# Antibody Fv substitutions against a bacterial two-component system response regulatory protein

Target sequence: MKILFIEDHPLKQAQINKFVVENFSDCQIESKNSYISGLKELIKNHSNYDVLLLDISMPNYDISSEDSGGDWMPLAGKNILKEMYLRDIPTKAIVVTMHGSFDDGTKITELDSELKKEFSDNYIGYVFYSQLNEDWKDKICQLLKTFEK

Starting Fv, numbered sequentially along each chain: VH: DVQLQESGPSLVKPSQTLSLTCSVTGDSVTNDDWSWIRKFPGNRLEYMGFVYISGGAYYNPSLKSRISITRDTSKNQYYLDLNSVTTEDTATYYCANYYGEYWGQGTLVTVSA VL: DIVLTQSPATLSVTPGNSVSLSCRASQSILDVLHWYQQKSHESPRLLIKYASKRLSGIPSRFSGSGSGTDFTLSINSVETEDFGMYFCQQSLLYPFTFGGGTKLEIK

Modelled complex:
Amino acid sequence: MKILFIEDHPLKQAQINKFVVENFSDCQIESKNSYISGLKELIKNHSNYDVLLLDISMPNYDISSEDSGGDWMPLAGKNILKEMYLRDIPTKAIVVTMHGSFDDGTKITELDSELKKEFSDNYIGYVFYSQLNEDWKDKICQLLKTFEK
Amino acid sequence: DVQLQESGPSLVKPSQTLSLTCSVTGDSVTNDDWSWIRKFPGNRLEYMGFVYISGGAYYNPSLKSRISITRDTSKNQYYLDLNSVTTEDTATYYCANYYGEYWGQGTLVTVSA
Amino acid sequence: DIVLTQSPATLSVTPGNSVSLSCRASQSILDVLHWYQQKSHESPRLLIKYASKRLSGIPSRFSGSGSGTDFTLSINSVETEDFGMYFCQQSLLYPFTFGGGTKLEIK
Repeated sequence: MKILFIEDHPLKQAQINKFVVENFSDCQIESKNSYISGLKELIKNHSNYDVLLLDISMPNYDISSEDSGGDWMPLAGKNILKEMYLRDIPTKAIVVTMHGSFDDGTKITELDSELKKEFSDNYIGYVFYSQLNEDWKDKICQLLKTFEK
Repeated sequence: DVQLQESGPSLVKPSQTLSLTCSVTGDSVTNDDWSWIRKFPGNRLEYMGFVYISGGAYYNPSLKSRISITRDTSKNQYYLDLNSVTTEDTATYYCANYYGEYWGQGTLVTVSA
Repeated sequence: DIVLTQSPATLSVTPGNSVSLSCRASQSILDVLHWYQQKSHESPRLLIKYASKRLSGIPSRFSGSGSGTDFTLSINSVETEDFGMYFCQQSLLYPFTFGGGTKLEIK
């Protein structure tokens, strides 16, 4: 199973990477840390991946010593799904979020319903990540199990 | 068939609020993201912003303090409000879906004393 | 903001000849560039999305190419109904921006 993980939060990314590789044999995770770097990888290499793990909020560009990452992309994960739909990219996607609501006032349950309607060929569901519990571990395993070879 | 139609005043005085309505037929306003785009004299196009399916909105930073885009799902309409207009806001205003597949016919709004 | 520079500003052509219209972005926009046609007193009409993907119902004489910063719209054997304005637009980063346009007119 090969996973593309688009996520800008270093600790969340590291914890999820560690858990997934420990619990799924022969799993490979490629990580991208911004909207643009994630979208470039999907456009070029989407056929190499079985599933996409996708955060909703992220900066436009990778943060480096020479670049602040630019502006934040509002609902960047949704915009990635829009680009996949318009380009007929068939990759399945799981949203992994730390937030129950977003800057535009949208709640995750409303966004989930919206994504299931608009992107039914790609979007599988979401995982609510928290450092305060381990509920996300069972949920991410449940959703990833269908991609196990 | 999805169709969009702009409505509102053709003349607005400086310092007033420009308010336009886009009526959507053939699809629900909850099934897409919906945009306002304007064309100035001299053929310059500006993407003003859009309302998400979720009901939130994005605004061009050049307009952010003056612009509001909202919708009414019961009327199947979405709206543009542009505050404190000047003669530089004279343009043809278009409603369109986010992807640019469906456009209204456009409405010329003149800002003049 | 990403600036799109279209050239030439005006292009005069005899029907039957072929033309190319240029759009140059101030930074890479990948292939996320779209071409619109706007005839007098009409709304913009989307011709090509993602640099090269022609929409259903658009004549095959229209084609697009390019990626990164340099993009081209080509019209092979221009017809009289093709005269009008042509705009490029990027939708990679907010705010979305348009080029200044190229007017295609009869020679």

All structures and binding outcomes here are computed predictions, not measurements.

## Heavy CDR1 and the CDR3 loops

In trial 1, heavy D33V yields a binder predicted to grip the target less firmly than the starting design, which remains the incumbent. Heavy Asp33 forms salt bridges with target Lys78 and Lys82, although it lies near target Glu114. The valine variant cannot be placed reliably, suggesting that pairing with the lysines outweighs the nearby repulsion.

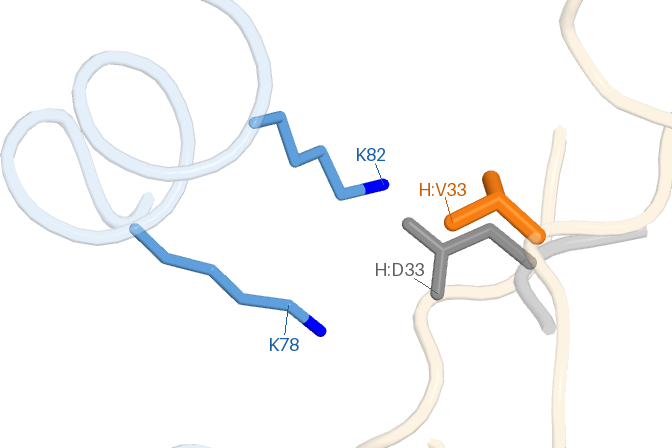
Heavy D33V is overlaid on the earlier pose beside target Lys78 and Lys82, with the old side chain gray, the new one orange and target residues blue. Each close-up shows one of several predicted models, with close polar atoms joined by dashes; the description keeps to bonds found in a majority of the models.

Trial 2 sets light L92M against the incumbent, and the predicted advantage goes to the incumbent. Light Leu92 rests against Ile36 on a target helix, whereas methionine leaves the binding mode uncertain. Both are hydrophobic, so leucine's branched, less flexible shape may matter.

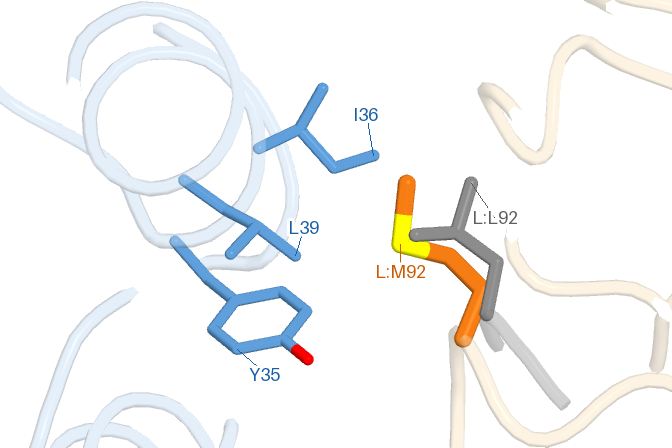
Light L92M is shown with target Tyr35, Ile36 and Leu39.

For trial 3, heavy Y99Q, the prediction is far better binding. Heavy Tyr99 packs against target Lys82 and Leu86 and hydrogen-bonds to Glu118; glutamine keeps only the Leu86 contact. The pose shifts, bringing light Leu30 onto target Ile36 and Leu39. Heavy Ser54 trades target Thr106 for packing against Glu114, and heavy Asp33 loses its bridge to target Lys78. The smaller side chain may let the whole Fv seat better. This variant becomes the incumbent.

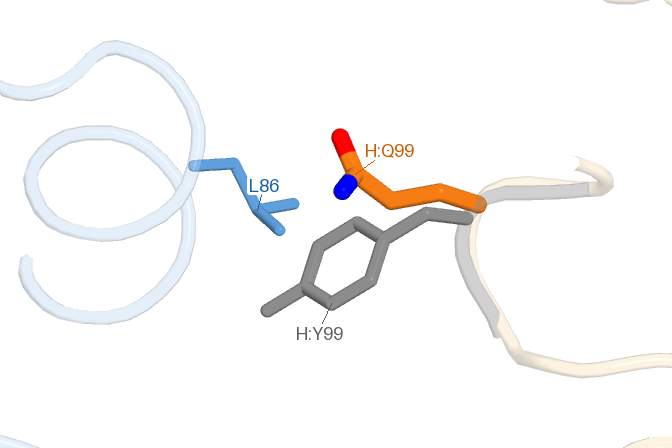
Heavy Y99Q is shown with target Leu86, the earlier binder overlaid on the variant's pose.

## Heavy CDR2 and the light-chain loops

Under heavy D33Q/S54N with light Y50H/Y94H, in trial 4, predicted affinity falls sharply. In the incumbent, heavy Asp33 pairs with target Lys82, and heavy Ser54 touches target Glu114. Light Tyr50 hydrogen-bonds to target Glu83 and lies against Arg87, while light Tyr94 meets target Met73 and Asn79. No dependable pose emerges for the variant. Lost charge pairing could contribute, but the four effects cannot be separated.

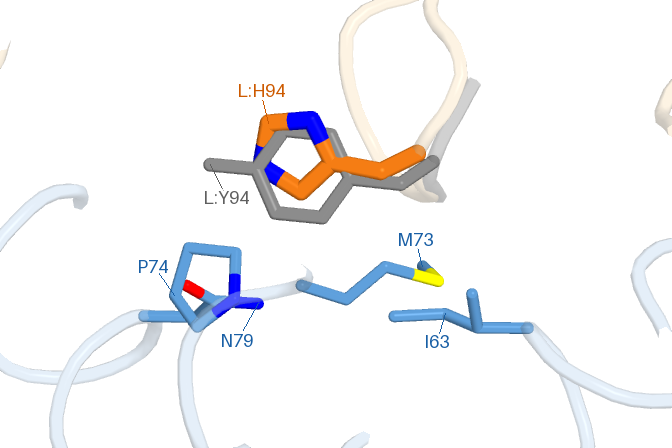
Light Y94H is overlaid on the earlier pose beside target Ile63, Met73, Pro74 and Asn79.

In trial 5, heavy Y52E with light V32L yields a binder expected to grip more firmly than the incumbent. Heavy Tyr52 merely packs against target Lys78, whereas glutamate forms salt bridges with both Lys78 and Lys82, despite the nearby target Glu114 and Glu118. Light Val32 only grazes target Glu83 and Arg87; the longer leucine packs against target Leu39 and Glu83. Charge pairing, fuller packing or both may be responsible, and both substitutions carry forward.

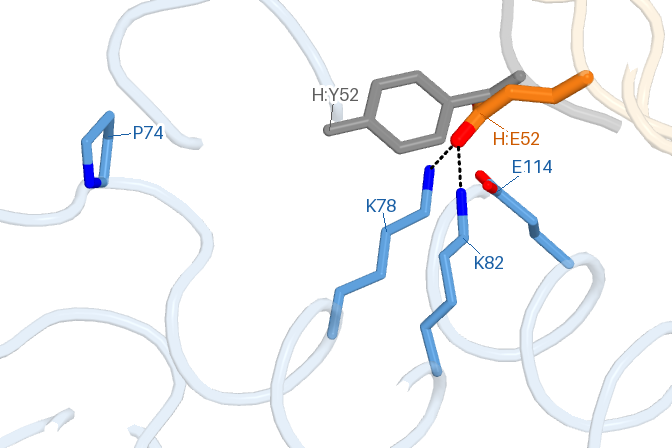
Heavy Y52E is shown with target Pro74, Lys78, Lys82 and Glu114.

Trial 6 compares heavy F50W/E52Y/Y98L plus light L32F with the incumbent, which keeps the predicted advantage. None of the three new heavy residues holds a steady contact, so the heavy Glu52 salt bridges disappear, as does the packing of heavy Tyr98 on target Lys82 and Leu86. Light Phe32 reaches target Leu39, Ile43, Glu83 and Arg87, but the pose moves and light Leu30 leaves target Ile36 and Leu39. Broader contact at one position apparently cannot offset these losses.

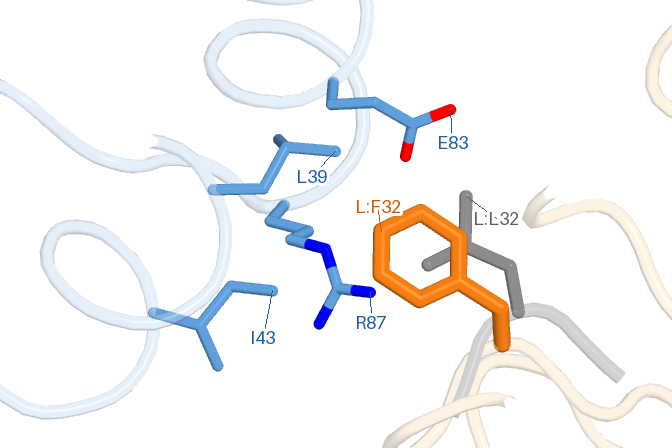
Light L32F is shown with target Leu39, Ile43, Glu83 and Arg87.

For trial 7, heavy E52Y with light L93T, the computed call is far worse. The reversion removes a carboxylate that pairs with target Lys78 and Lys82. Threonine offers less nonpolar surface than light Leu93, which lies against target Tyr35, Asn60 and Met73. Either change could matter, and the variant's placement is too uncertain to show what remains.

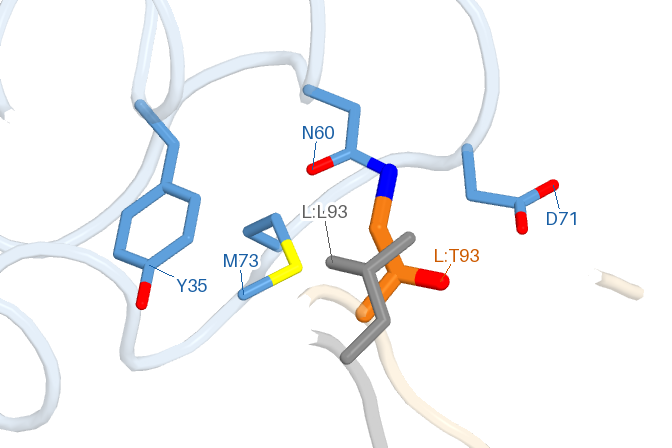
Light L93T is shown with target Tyr35, Asn60, Asp71 and Met73.

Under heavy G56T, in trial 8, predicted affinity holds about steady, and the incumbent stays. Neither glycine nor threonine touches the target consistently, which may explain the tolerance. Light Leu93 loses target Met73 and light Tyr94 loses its packing on target Asn79, without evident cost.

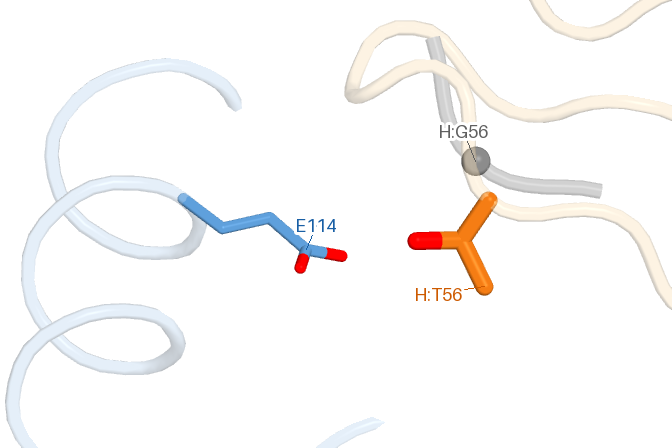
Heavy G56T is shown with target Glu114.

In trial 9, light Q27M/D31H yields a binder predicted to grip far less firmly than the incumbent. Light Gln27 hydrogen-bonds to and packs against target Tyr61, and light Asp31 forms a salt bridge with target Arg87. Methionine lacks the amide and histidine the negative charge, so two polar anchors are probably lost together. The variant has no reliable pose to confirm this.

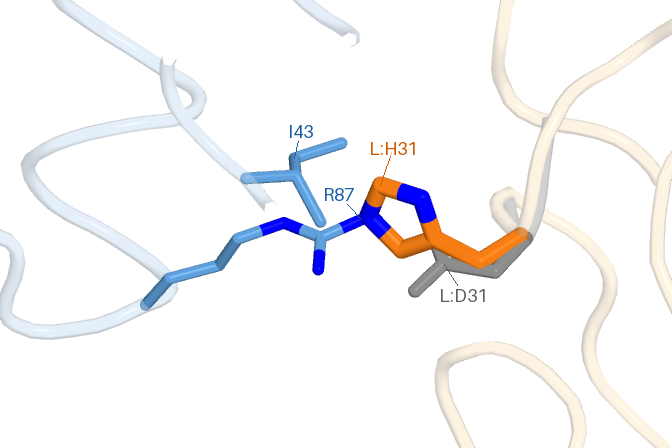
Light D31H is overlaid on the earlier pose beside target Ile43 and Arg87.

Trial 10 sets heavy S54L and light S28N/D31E/L92D against the incumbent, with a large predicted advantage to the incumbent. Beforehand, heavy Ser54 touches target Glu114, light Ser28 brushes target Tyr61, and light Asp31 pairs with target Arg87. Light Leu92 packs against target Tyr35 and Ile36, with a backbone hydrogen bond to the former. Placing aspartate against that nonpolar patch is plausibly costly, but four simultaneous changes and an unresolved pose leave the cause open.

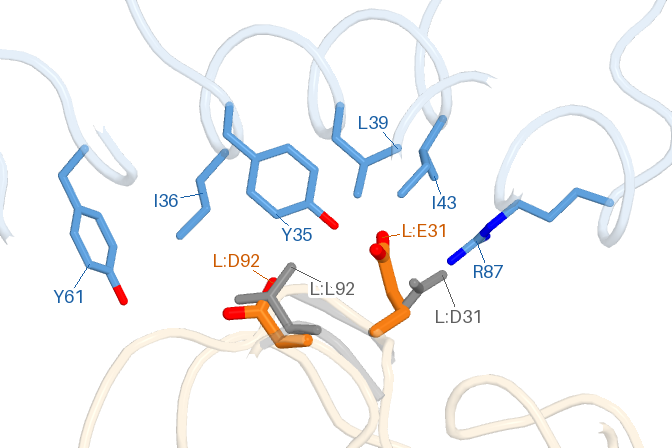
Light D31E/L92D is overlaid on the earlier pose beside target Tyr35, Ile36, Tyr61 and Arg87.

For trial 11, heavy I53R/G56S with light L32N/Y94G, the computed call is better. Light Asn32 replaces leucine's packing with hydrogen bonds to target Glu83 and Arg87, a pair suited to an amide that both donates and accepts. Light Gly94 gives up tyrosine's contacts with target Asn79 and only skims Trp72. Meanwhile, heavy Tyr47 and Phe50 gain packing on target Trp72, perhaps because removing the ring makes room. Heavy Arg53 packs against target Glu118 as isoleucine does, and heavy Ser56 makes no lasting contact. All four substitutions enter the incumbent, with their individual contributions unknown.

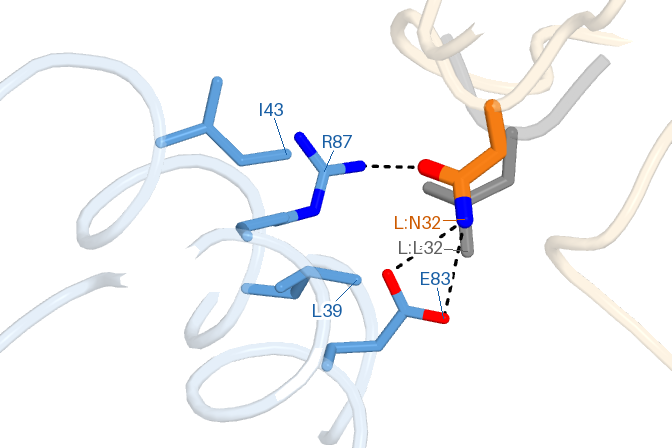
Light L32N is shown with target Leu39, Ile43, Glu83 and Arg87.

## Light position 92 and the CDR2 tyrosines

Under light L92F, in trial 12, modelled affinity goes down. Phenylalanine keeps leucine's contact with target Ile36, but neighboring light Leu93 loses target Ile36 and Asn60, and light Gln27 loses its hydrogen bond to target Tyr61. The larger ring seems to disturb its surroundings without adding a partner.

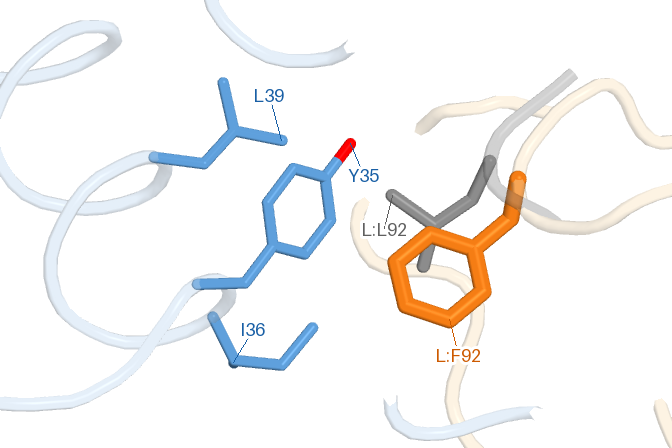
Light L92F is shown with target Tyr35, Ile36 and Leu39.

In trial 13, heavy Y58I with light Y50L yields a binder expected to grip less firmly than the incumbent. Heavy Tyr58 spans target Trp72, Met73 and Pro74, while isoleucine reaches only Trp72. Light Leu50 retains target Arg87 but loses tyrosine's packing on Leu86 and hydrogen bond to Glu83. Light Asn32 also loses its bond to target Arg87. New light-chain contacts with target Tyr35 and Tyr61 do not compensate, suggesting that at least one of the replaced tyrosines matters.

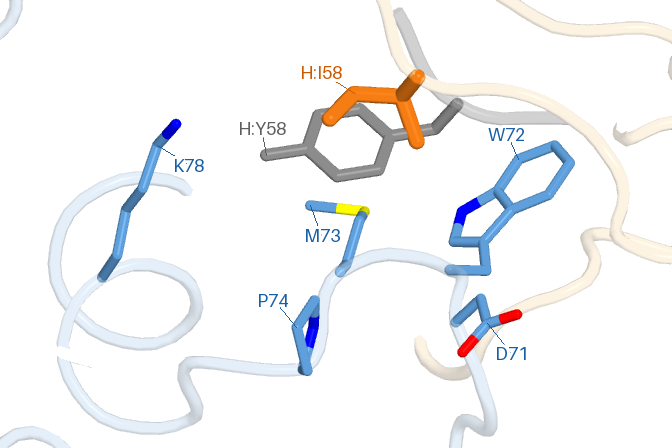
Heavy Y58I is shown with target Asp71, Trp72, Met73, Pro74 and Lys78.

Trial 14, light L92V versus the incumbent, is roughly a predicted tie, and the incumbent stays. Valine exchanges packing on target Ile36 for a backbone hydrogen bond to Tyr35. Elsewhere, added contacts with target Tyr61 and Trp72 may balance the loss of light Tyr50's bond to target Glu83 and light Leu93's contact with target Ile36.

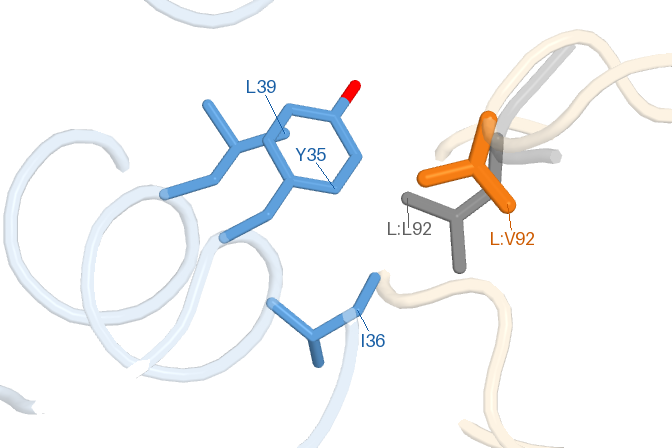
Light L92V is shown with target Tyr35, Ile36 and Leu39.

## The whole interface

The best design comes from trial 11 and carries heavy Y52E/I53R/G56S/Y99Q and light V32N/Y94G. It is predicted to bind far better than the start, with a confidently modelled interface.

Final Fv: VH: DVQLQESGPSLVKPSQTLSLTCSVTGDSVTNDDWSWIRKFPGNRLEYMGFVERSGSAYYNPSLKSRISITRDTSKNQYYLDLNSVTTEDTATYYCANYQGEYWGQGTLVTVSA VL: DIVLTQSPATLSVTPGNSVSLSCRASQSILDNLHWYQQKSHESPRLLIKYASKRLSGIPSRFSGSGSGTDFTLSINSVETEDFGMYFCQQSLLGPFTFGGGTKLEIK

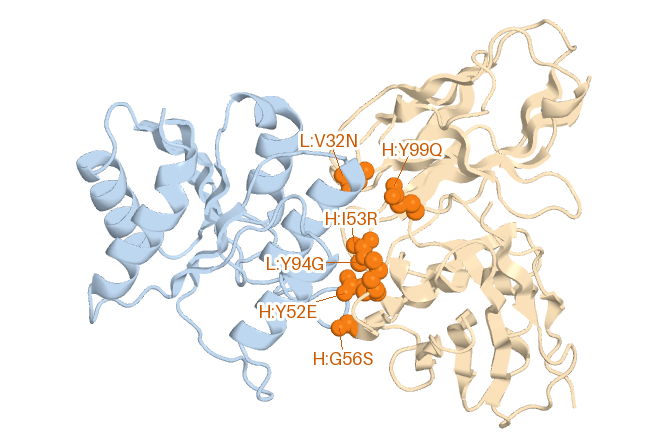
The final complex shows the target in pale blue, the binder in pale orange and side chains that differ from the start as orange spheres.

Along the target's charged helices, the predictions favor carboxylates at heavy 33 and 52 facing the target's Lys78–Lys82 patch, and light Asp31 facing target Arg87. Light Asn32 and Tyr50 supply hydrogen bonds to target Glu83. Heavy Tyr98 and Gln99 cover target Leu86, and glutamine at heavy 99 is the only gain traced to a single substitution.

Around target Ile36, they favor branched aliphatic side chains at light 30, 92 and 93, with light Gln27 bonding to target Tyr61. The target's Trp72–Pro74 loop is met by aromatics at heavy 47, 50 and 58, possibly helped by glycine at light 94.

They disfavor valine at heavy 33 and methionine or phenylalanine at light 92. Less certainly, because the evidence comes from combined substitutions, they argue against removing the other carboxylates, putting a charge at light 92, or replacing heavy Tyr58 and light Tyr50 with aliphatic residues.